# Antibody Fv variants against a Dyella HigA antidote protein

The target was an addiction module antidote protein of the HigA family from Dyella, or possibly one domain of it. The binder was an antibody Fv.

Target sequence: MCLIKLDPSMEFDAPEPLRSPGDVLLNDHLKARAMSLAWLARRTGISVSTLRQITRGERRINARFAMRLACVMDPTPAYWLTLQARYDLATLESWSHVRRHPE

Starting Fv: VH: QVQLVQSGAEVKKPGSSVKVSCKASGGTSDIYFISWVRQAPGQGLEYLGEVDHEGGYTNYNKKFKGRVTITADKSTSTAYMELSSLRSEDTAVYYCARLDLPIEPSEPELEYWGQGTMVTVSS VL: DVVMTQSPLSLPVTLGQPASISCRSSQSLLYPFAQNLFNWFQQRPGQSPRRLIYKVSTRASGVPDRFSGSGSGTDFTLKISRVEAEDVGVYYCMQEHIDTATFGQGTKLEIK

Predicted structure:
Amino acid sequence: MCLIKLDPSMEFDAPEPLRSPGDVLLNDHLKARAMSLAWLARRTGISVSTLRQITRGERRINARFAMRLACVMDPTPAYWLTLQARYDLATLESWSHVRRHPE
Amino acid sequence: QVQLVQSGAEVKKPGSSVKVSCKASGGTSDIYFISWVRQAPGQGLEYLGEVDHEGGYTNYNKKFKGRVTITADKSTSTAYMELSSLRSEDTAVYYCARLDLPIEPSEPELEYWGQGTMVTVSS
Amino acid sequence: DVVMTQSPLSLPVTLGQPASISCRSSQSLLYPFAQNLFNWFQQRPGQSPRRLIYKVSTRASGVPDRFSGSGSGTDFTLKISRVEAEDVGVYYCMQEHIDTATFGQGTKLEIK
């Protein structure tokens, strides 16, 4: 069952680069549980090629992938999307001192 | 092409154990699963469980979880299924199946089956 | 566990005519954000099973295009557009979502 919980802490600062969401997936979740990319591909419907791109930081985890991951592992979709958002902002830090919601 | 060859037929007494092997030859995929399925005489197919190619992940049908052990030996390209505490209703043909996953999304999944191993449980 | 129920259990068909087999799951297999791992298998007399259709409608390698699969939720269908002599055998549906896979009880296709 895919239960979604929104993360209320979705405000951003533009910190130094963080680990990609794919690095977190591979090293903190898959390796910790001795799960292969093959197992994950089979259950999520995300191809092995796409998962390899994600774990290498070459492809983003979008909302659809985050939902699929949450169907087969404990982290919520919001967990993955938050990691992606933080990573995206950090990699674009050439915008000096991006402020929270400068409307 | 991958070929799966299973060990020979076995006759066992109730309460004993049986271990069926499934050896792969040919093929080059590094990413696959081995599943085990059984079929009692005149009956349908029943899933027992699976192991991934590394041997680290298994998933068992809860009907058999306490009695079934599935392993893989990567160095010999051989998977094993062991069923303990045998009963007469465990008499069946036991099949292994290998599912090779594609690396690219446009490529097909490839599935191979062993020839089956008859296990007969009688006193 | 998910129970898969096939209909009919016995299917006599005239050569060259279409055939249709239904499979119903005891719970919805509608997974909008995960892969729908619904399959059809064929077992010819005296042979090991083989997979015909996976992911509801994708034909496995080497399967003739006269075989097609469809469905969603609880109701799935295998169709053979024109039955040939080599199609004789038993057909099984199977789901393999996160939990353990389960098969339907089988449909025996015969030439009458």

The site was mostly helical and ran from R33 to R52, with a second patch at R64, M67, R68, C71 and V72. Binder residues are marked VH or VL, and unmarked residues belong to the target. Numbering is sequential along each chain. All structures and changes in binding were computed, and none was checked by experiment.

Each step mutated the parent sequence, meaning the best design up to that point.

## Step 1: VH P105R and VL F33I

This pair, compared with the starting Fv, was predicted to reduce affinity. VH P105 had rested on S47, and VL F33 on M67 and R68. The variant could not be placed reliably on the target, so neither mutation could be singled out. Both were dropped.

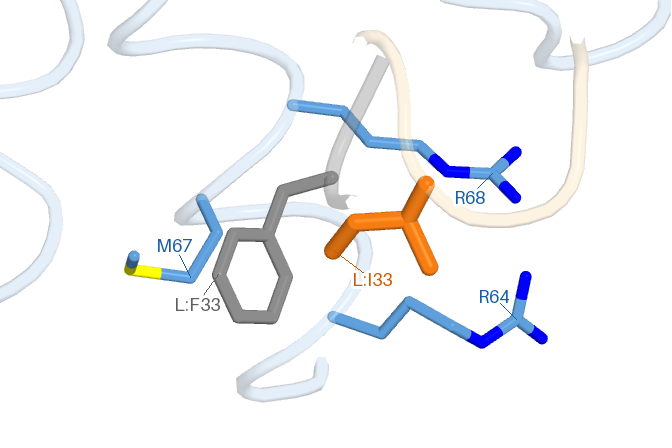
VL F33I on the parent's pose near R64, M67 and R68, with the old side chain gray, the new one orange and target residues blue. These views use one predicted model apiece and draw its polar contacts as dashes; the description keeps to bonds found in a majority of the models.

## Step 2: VH Y57I and VH I103E

There was reason to expect that these mutations made binding stronger. VH Y57 in CDR-H2 had packed against W39 and hydrogen-bonded to it, whereas isoleucine lay along A34, M35 and S36. In CDR-H3, VH I103 had shared a backbone hydrogen bond with S49, while glutamate only grazed S47, V48 and S49.

Elsewhere, VH P105 gained contact with G45 and VL L37 with R42, and VH I31 left A38. The new packing may have outweighed the lost hydrogen bonds. This variant became the parent sequence.

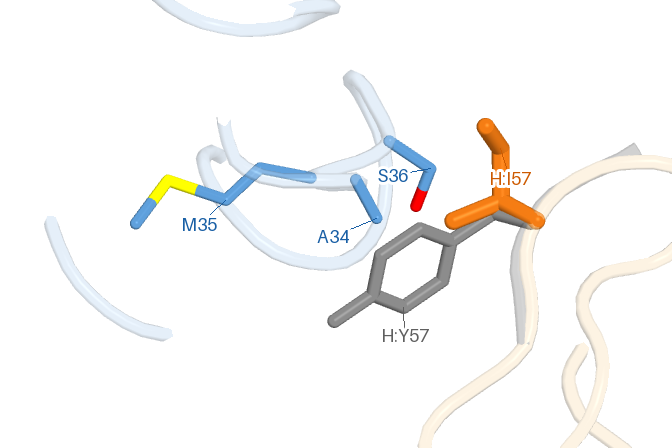
VH Y57I beside A34, M35 and S36, with the old binder laid onto the new pose.

## Step 3: VH I31L and VH L101E

The predicted effect of this pair on binding was strongly negative. VH I31 had touched V48, and VH L101 had packed against A38 and R42. No dependable complex emerged. Although glutamate can pair with arginine, this spot may need a nonpolar partner for the A38 methyl group and the aliphatic stem of R42. The parent sequence was kept.

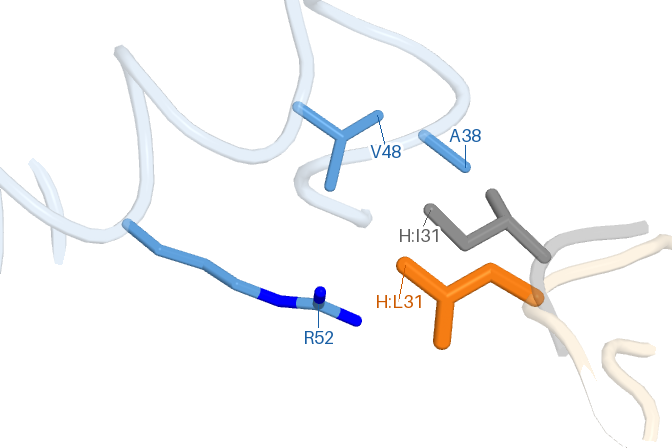
VH I31L on the parent's pose, with A38, V48 and R52.

## Step 4: VH F33P and VL F33Y

Introducing these mutations gave a steep decline in predicted binding. VH F33 had covered A38 and W39, and VL F33 had covered M67, R68 and C71. Proline removed an aromatic face and constrained the CDR-H1 backbone, while tyrosine added a hydroxyl to a packed ring. Either could have hurt, but the variant's placement was uncertain. It was set aside.

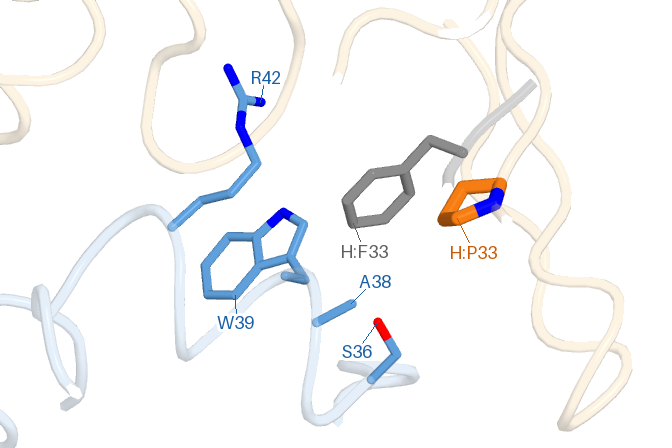
VH F33P on the parent's pose, with S36, A38, W39 and R42.

## Step 5: VH F33L and VH L99Y

Relative to the parent sequence, this pair was predicted to be highly detrimental to binding. It altered both the VH F33 ring against A38 and W39 and the VH L99 contact with R42, and no credible pose remained. Leucine may have been a poor substitute for a flat ring beside tryptophan, though it was not tested alone. Neither mutation was kept.

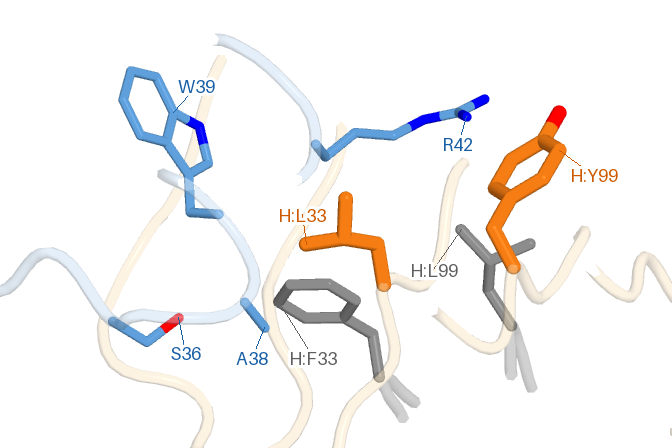
VH F33L and VH L99Y with S36, A38, W39 and R42.

## Step 6: VH D52L and VH E109D

The computed effect on binding, judged against the parent sequence, was a large reduction. VH D52 had sat against S36, and VH E109 had formed a salt bridge with R42. Leucine offered the serine no polar partner, and aspartate shortened the reach toward the arginine. Without a trustworthy pose, the cause stayed open. The pair was dropped.

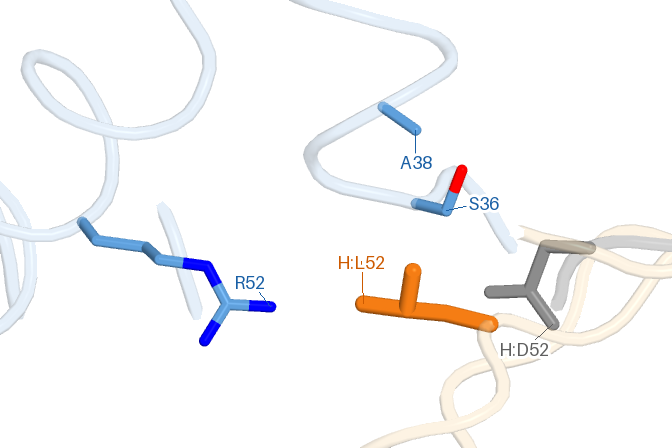
VH D52L with S36, A38 and R52.

## Step 7: VH F33Y, VH N59I and VH E109Y

These mutations, compared with the parent sequence, were predicted to reduce affinity sharply. VH F33 had packed against A38 and W39, VH N59 had brushed W39, and VH E109 had paired with R42. The new contacts could not be established. An extra hydroxyl near W39 or the lost charge near R42 might have contributed. The parent sequence stayed.

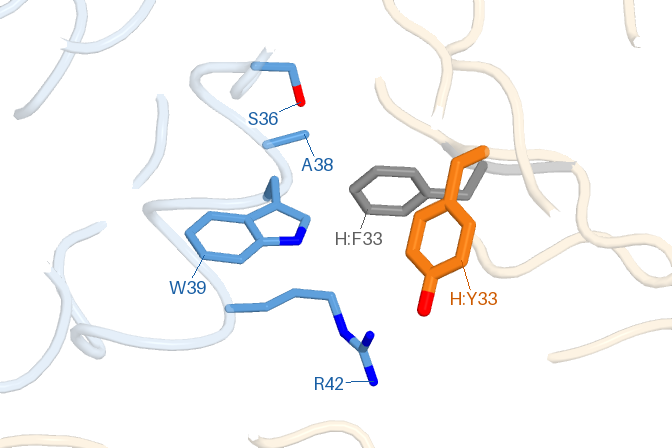
VH F33Y on the parent's pose, with S36, A38, W39 and R42.

## Step 8: VH H53F, VH L99I and VL F33N

There was reason to expect that this trio made binding much weaker. VH H53 had only just reached R52, VH L99 had leaned on R42, and VL F33 had lain across M67, R68 and C71. Trading that broad ring for a small amide was a plausible cause, but there was no firm pose to support it. All were discarded.

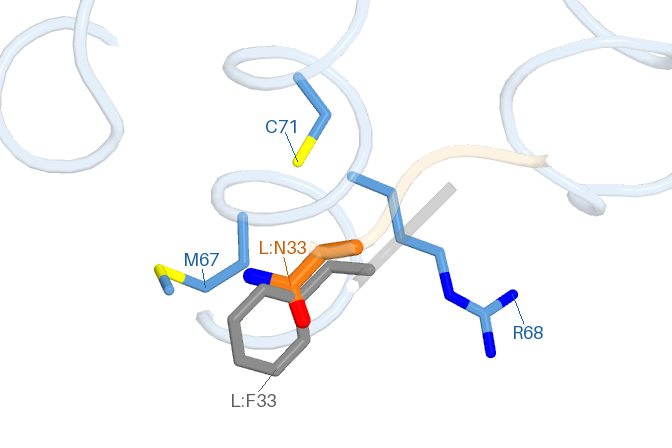
VL F33N on the parent's pose, with M67, R68 and C71.

## Step 9: VL L37Q and VL E96S

The modelled effect of this pair on binding was strongly negative. VL L37 had packed against R42 and R43. VL E96 in CDR-L3 had made a salt bridge with R42 and a backbone hydrogen bond to R43. The variant found no convincing pose, perhaps because these arginines lost nonpolar cover and a countercharge together. It was not carried forward.

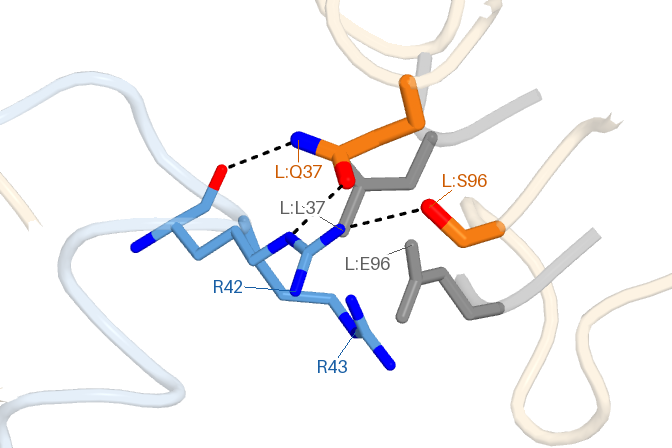
VL L37Q and VL E96S with R42 and R43.

## Step 10: VH L99F, VH L101P and VH P105Y

Introducing these CDR-H3 mutations brought a large decline in predicted binding. Both leucines had contacted R42, with VH L101 also on A38, and VH P105 had rested on G45 and S47. Adding one proline and removing another may have reshaped the loop, although the variant could not be positioned with confidence. The parent sequence was retained.

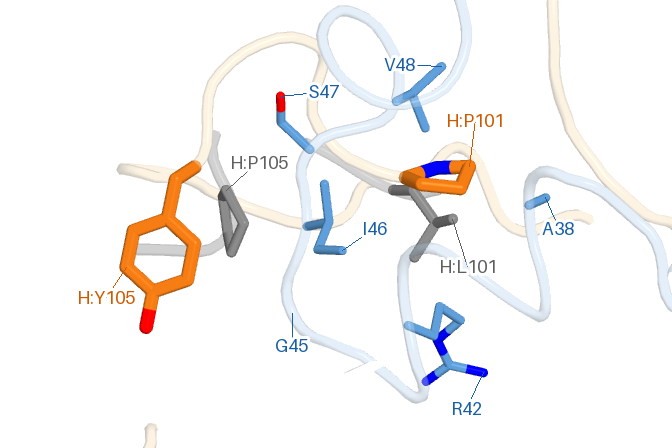
VH L101P and VH P105Y with A38, R42, G45, I46, S47 and V48.

## Step 11: VH I57Y, VH L101I and VL A34L

Relative to the parent sequence, this set was predicted to be beneficial for binding. VL A34 had scarcely reached R43, C71 and V72, whereas leucine packed against all of them and T44, apparently filling a partly hydrophobic gap. The restored VH Y57 touched A34 and regained its packing and hydrogen bond with W39. VH I101 stayed on R42 but left A38.

VH I31 also returned to A38, VH E103 formed a salt bridge with R52, and VH E104 hydrogen-bonded to S49. Packing of VH P105 on G45 and VL Q35 on R43 was lost. No single mutation could be credited, and all three entered the parent sequence.

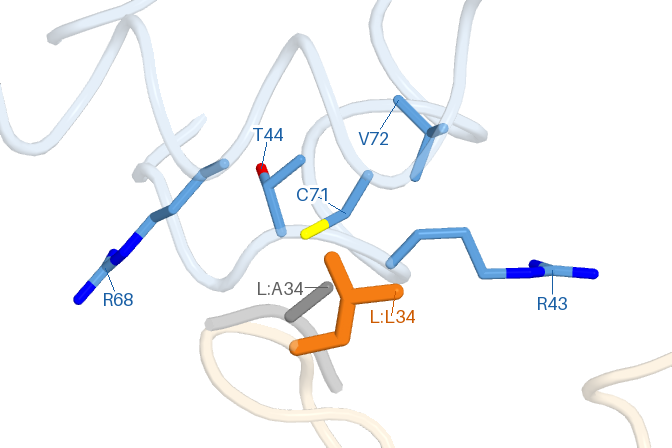
VL A34L with R43, T44, R68, C71 and V72.

## Step 12: VH E103F and VH P105H

The predicted effect on binding, judged against the parent sequence, was a large reduction. Phenylalanine could not keep the salt bridge with R52, and histidine replaced the proline lying on S47. No reliable complex was obtained. As in steps 1 and 10, losing VH P105 may have loosened CDR-H3. Both mutations were dropped.

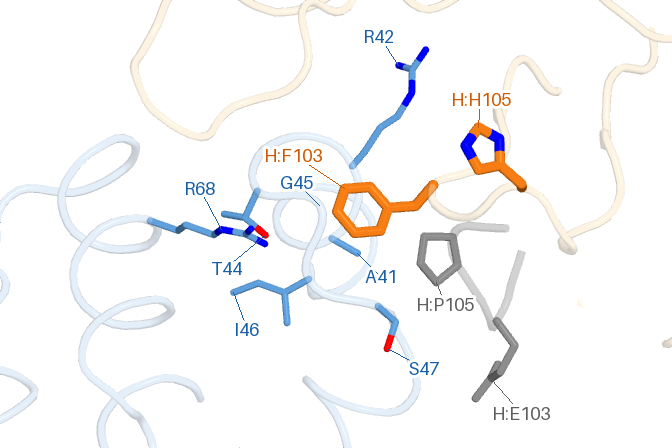
VH E103F and VH P105H on the parent's pose, with R42, T44, G45, S47 and R68 among the residues drawn.

## Step 13: VH L99W and VH E109D

This pair, compared with the parent sequence, was predicted to roughly preserve affinity. The old residues had met R42 through packing and a salt bridge, and neither replacement held a steady target contact. VL Q35 also lost its hydrogen bonds to the R42 and R43 backbone.

Possibly in compensation, VH E50 paired with R42, and VH D52 went from packing against S36 to hydrogen-bonding with it. This tolerance suggested that VH D52L was the costly mutation in step 6, and that bulk at VH 99 did not by itself explain earlier losses. The parent sequence was unchanged.

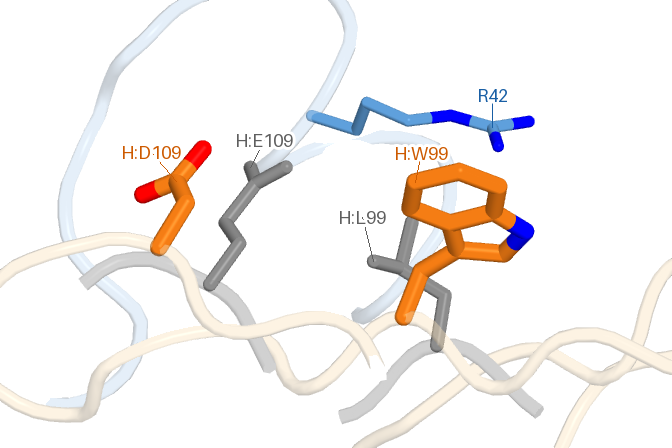
VH L99W and VH E109D with R42.

## Step 14: VH Y57F, VH E104D and VL N39L

There was reason to expect that these mutations made binding weaker. Lacking the hydroxyl, VH F57 left W39 and lay along A34, M35 and S36. The shorter VH D104 lost the hydrogen bond to S49, and VL 39 had no stable target contact before or after. Since isoleucine at VH 57 had made the same contacts in a favorable step, the loss at S49 or an indirect effect of VL N39L may have mattered more. None was kept.

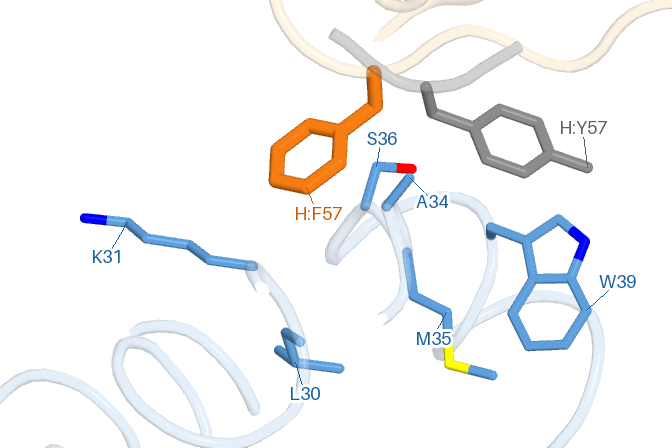
VH Y57F with L30, K31, A34, M35, S36 and W39.

## Step 15: VH E103Q and VH E104T

The computed effect of this pair on binding was negative. The glutamates had engaged R52 and S49. In the variant the Fv sat differently, with VH Q103 skimming R64, M67, R68 and C71 and VH T104 against M67. The original contacts may have helped hold CDR-H3 in place. The parent sequence stayed.

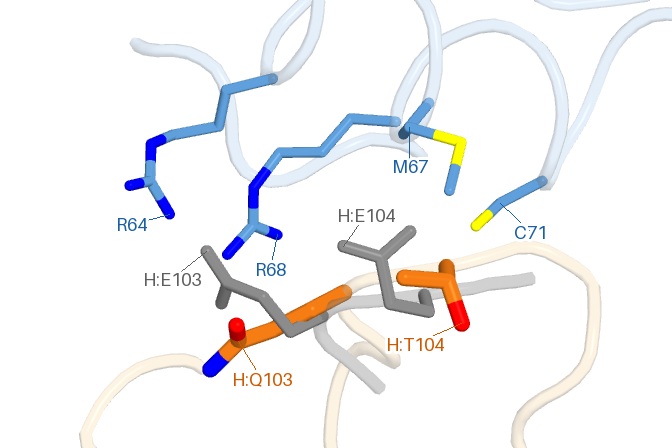
VH E103Q and VH E104T near R64, M67, R68 and C71, with the old binder laid onto the new pose.

## Step 16: VH Y57I, VH P102F and VL Q35Y

Introducing these mutations gave no clear shift in predicted binding. VH I57 again left W39 for A34, M35 and S36, and VH F102 lost the proline's faint contact with V48. VL Y35 kept the backbone hydrogen bond with R43 and the packing on G45, but not the bond to the R42 backbone.

VH E103 gained a hydrogen bond to the S49 backbone as VH E104 lost its bond to that residue, and VH P105 reached G45 as VH I31 left A38. These exchanges seemed to cancel, and the parent sequence was retained.

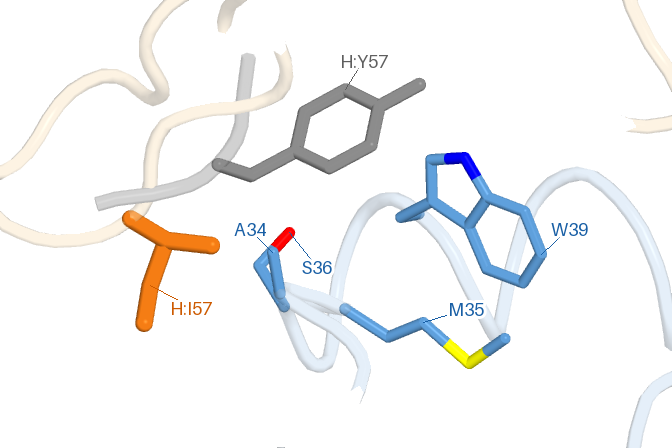
VH Y57I with A34, M35, S36 and W39.

## Step 17: VH I31N and VH E103Y

Relative to the parent sequence, this pair was predicted to be highly beneficial for binding. VH N31 packed against A38, as isoleucine had. VH Y103 gave up the R52 salt bridge, settled on V48 and S49, and formed backbone hydrogen bonds with S49.

VH E50 gained salt bridges with R42 and R43, and VH D52 bonded to the S36 backbone. The VH E109 salt bridge was lost, along with hydrogen bonds from VH Y57 to W39 and from VL Q35 to R42. Closer seating of CDR-H3 may have driven the gain, though neither mutation was isolated. The fit of an aromatic residue here also cast suspicion on VH P105H in step 12. This variant became the parent sequence.

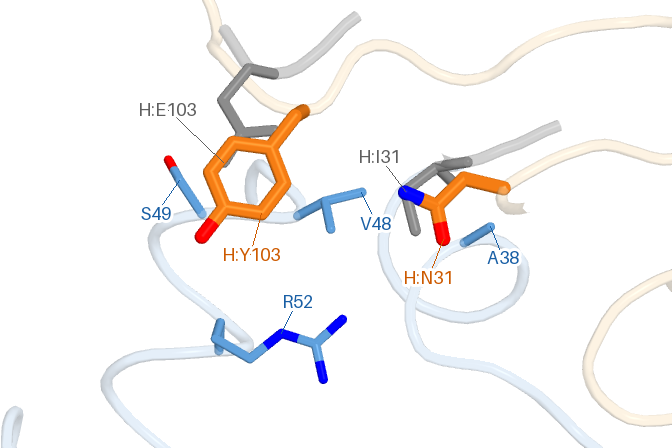
VH E103Y and VH I31N with A38, V48, S49 and R52.

## Step 18: VH G56Y and VH I101D

The modelled effect on binding, judged against the parent sequence, was a large reduction. VH G56 had shared a backbone hydrogen bond with A34, and VH I101 had packed against A38 and R42. The variant had no well-defined pose. Tyrosine may have disturbed a close backbone approach, while aspartate, like glutamate in step 3, put charge at a packing position. Neither was kept.

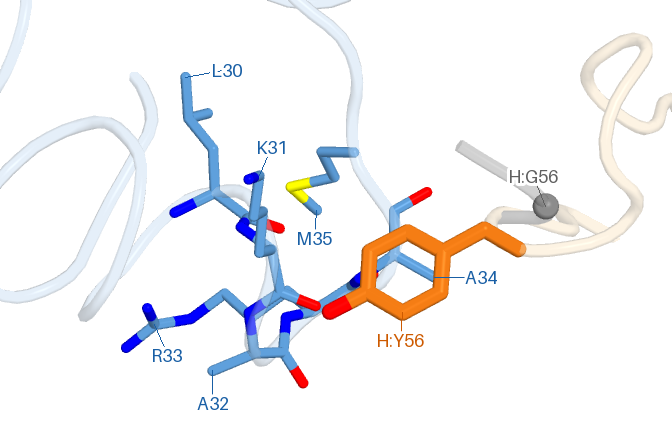
VH G56Y on the parent's pose, with L30 through M35.

## The final design

The best design came from step 17 and was predicted to bind far better than the start, with a confidently modelled interface. Its net mutations were VH I31N, VH L101I, VH I103Y and VL A34L.

Final Fv: VH: QVQLVQSGAEVKKPGSSVKVSCKASGGTSDNYFISWVRQAPGQGLEYLGEVDHEGGYTNYNKKFKGRVTITADKSTSTAYMELSSLRSEDTAVYYCARLDIPYEPSEPELEYWGQGTMVTVSS VL: DVVMTQSPLSLPVTLGQPASISCRSSQSLLYPFLQNLFNWFQQRPGQSPRRLIYKVSTRASGVPDRFSGSGSGTDFTLKISRVEAEDVGVYYCMQEHIDTATFGQGTKLEIK

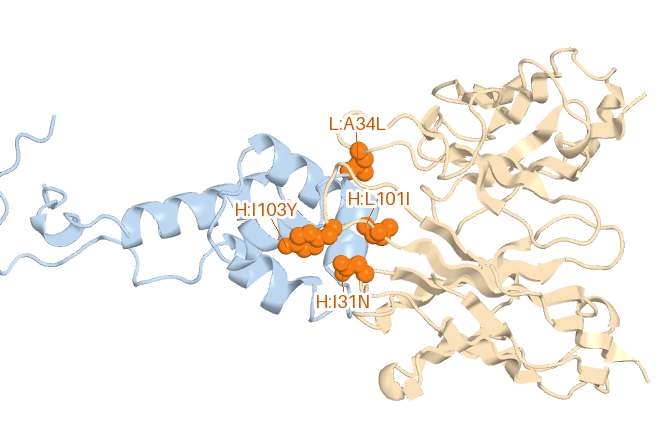
The whole final complex, with the target pale blue, the binder pale orange and side chains that differ from the start as orange spheres.

## What the target wanted from a binder

Because mutations always came in groups, preferences at single positions were inferences. At the center of the site, the predictions favored acids at VH 50 and VL 96 facing the R42 and R43 patch, phenylalanine at VH 33 against A38 and W39, and an aliphatic residue at VH 101 against A38 and R42. On the patch from M67 to V72, they favored the hydrophobic pair VL F33 and VL L34.

Along A34 to S36, the favored CDR-H2 had a small polar residue, aspartate, at VH 52 and glycine at VH 56. Along S47 to S49, the favored CDR-H3 had tyrosine at VH 103, glutamate at VH 104 and proline at VH 105. VH 57, VH 99, VH 109 and VL 35 tolerated some substitutions.

The predictions disfavored variants that put an acid or proline at VH 101, replaced VH F33, VL F33 or VH P105, placed a hydrophobic or bulky residue at VH 52 or VH 56, or removed VL L37 and VL E96 together.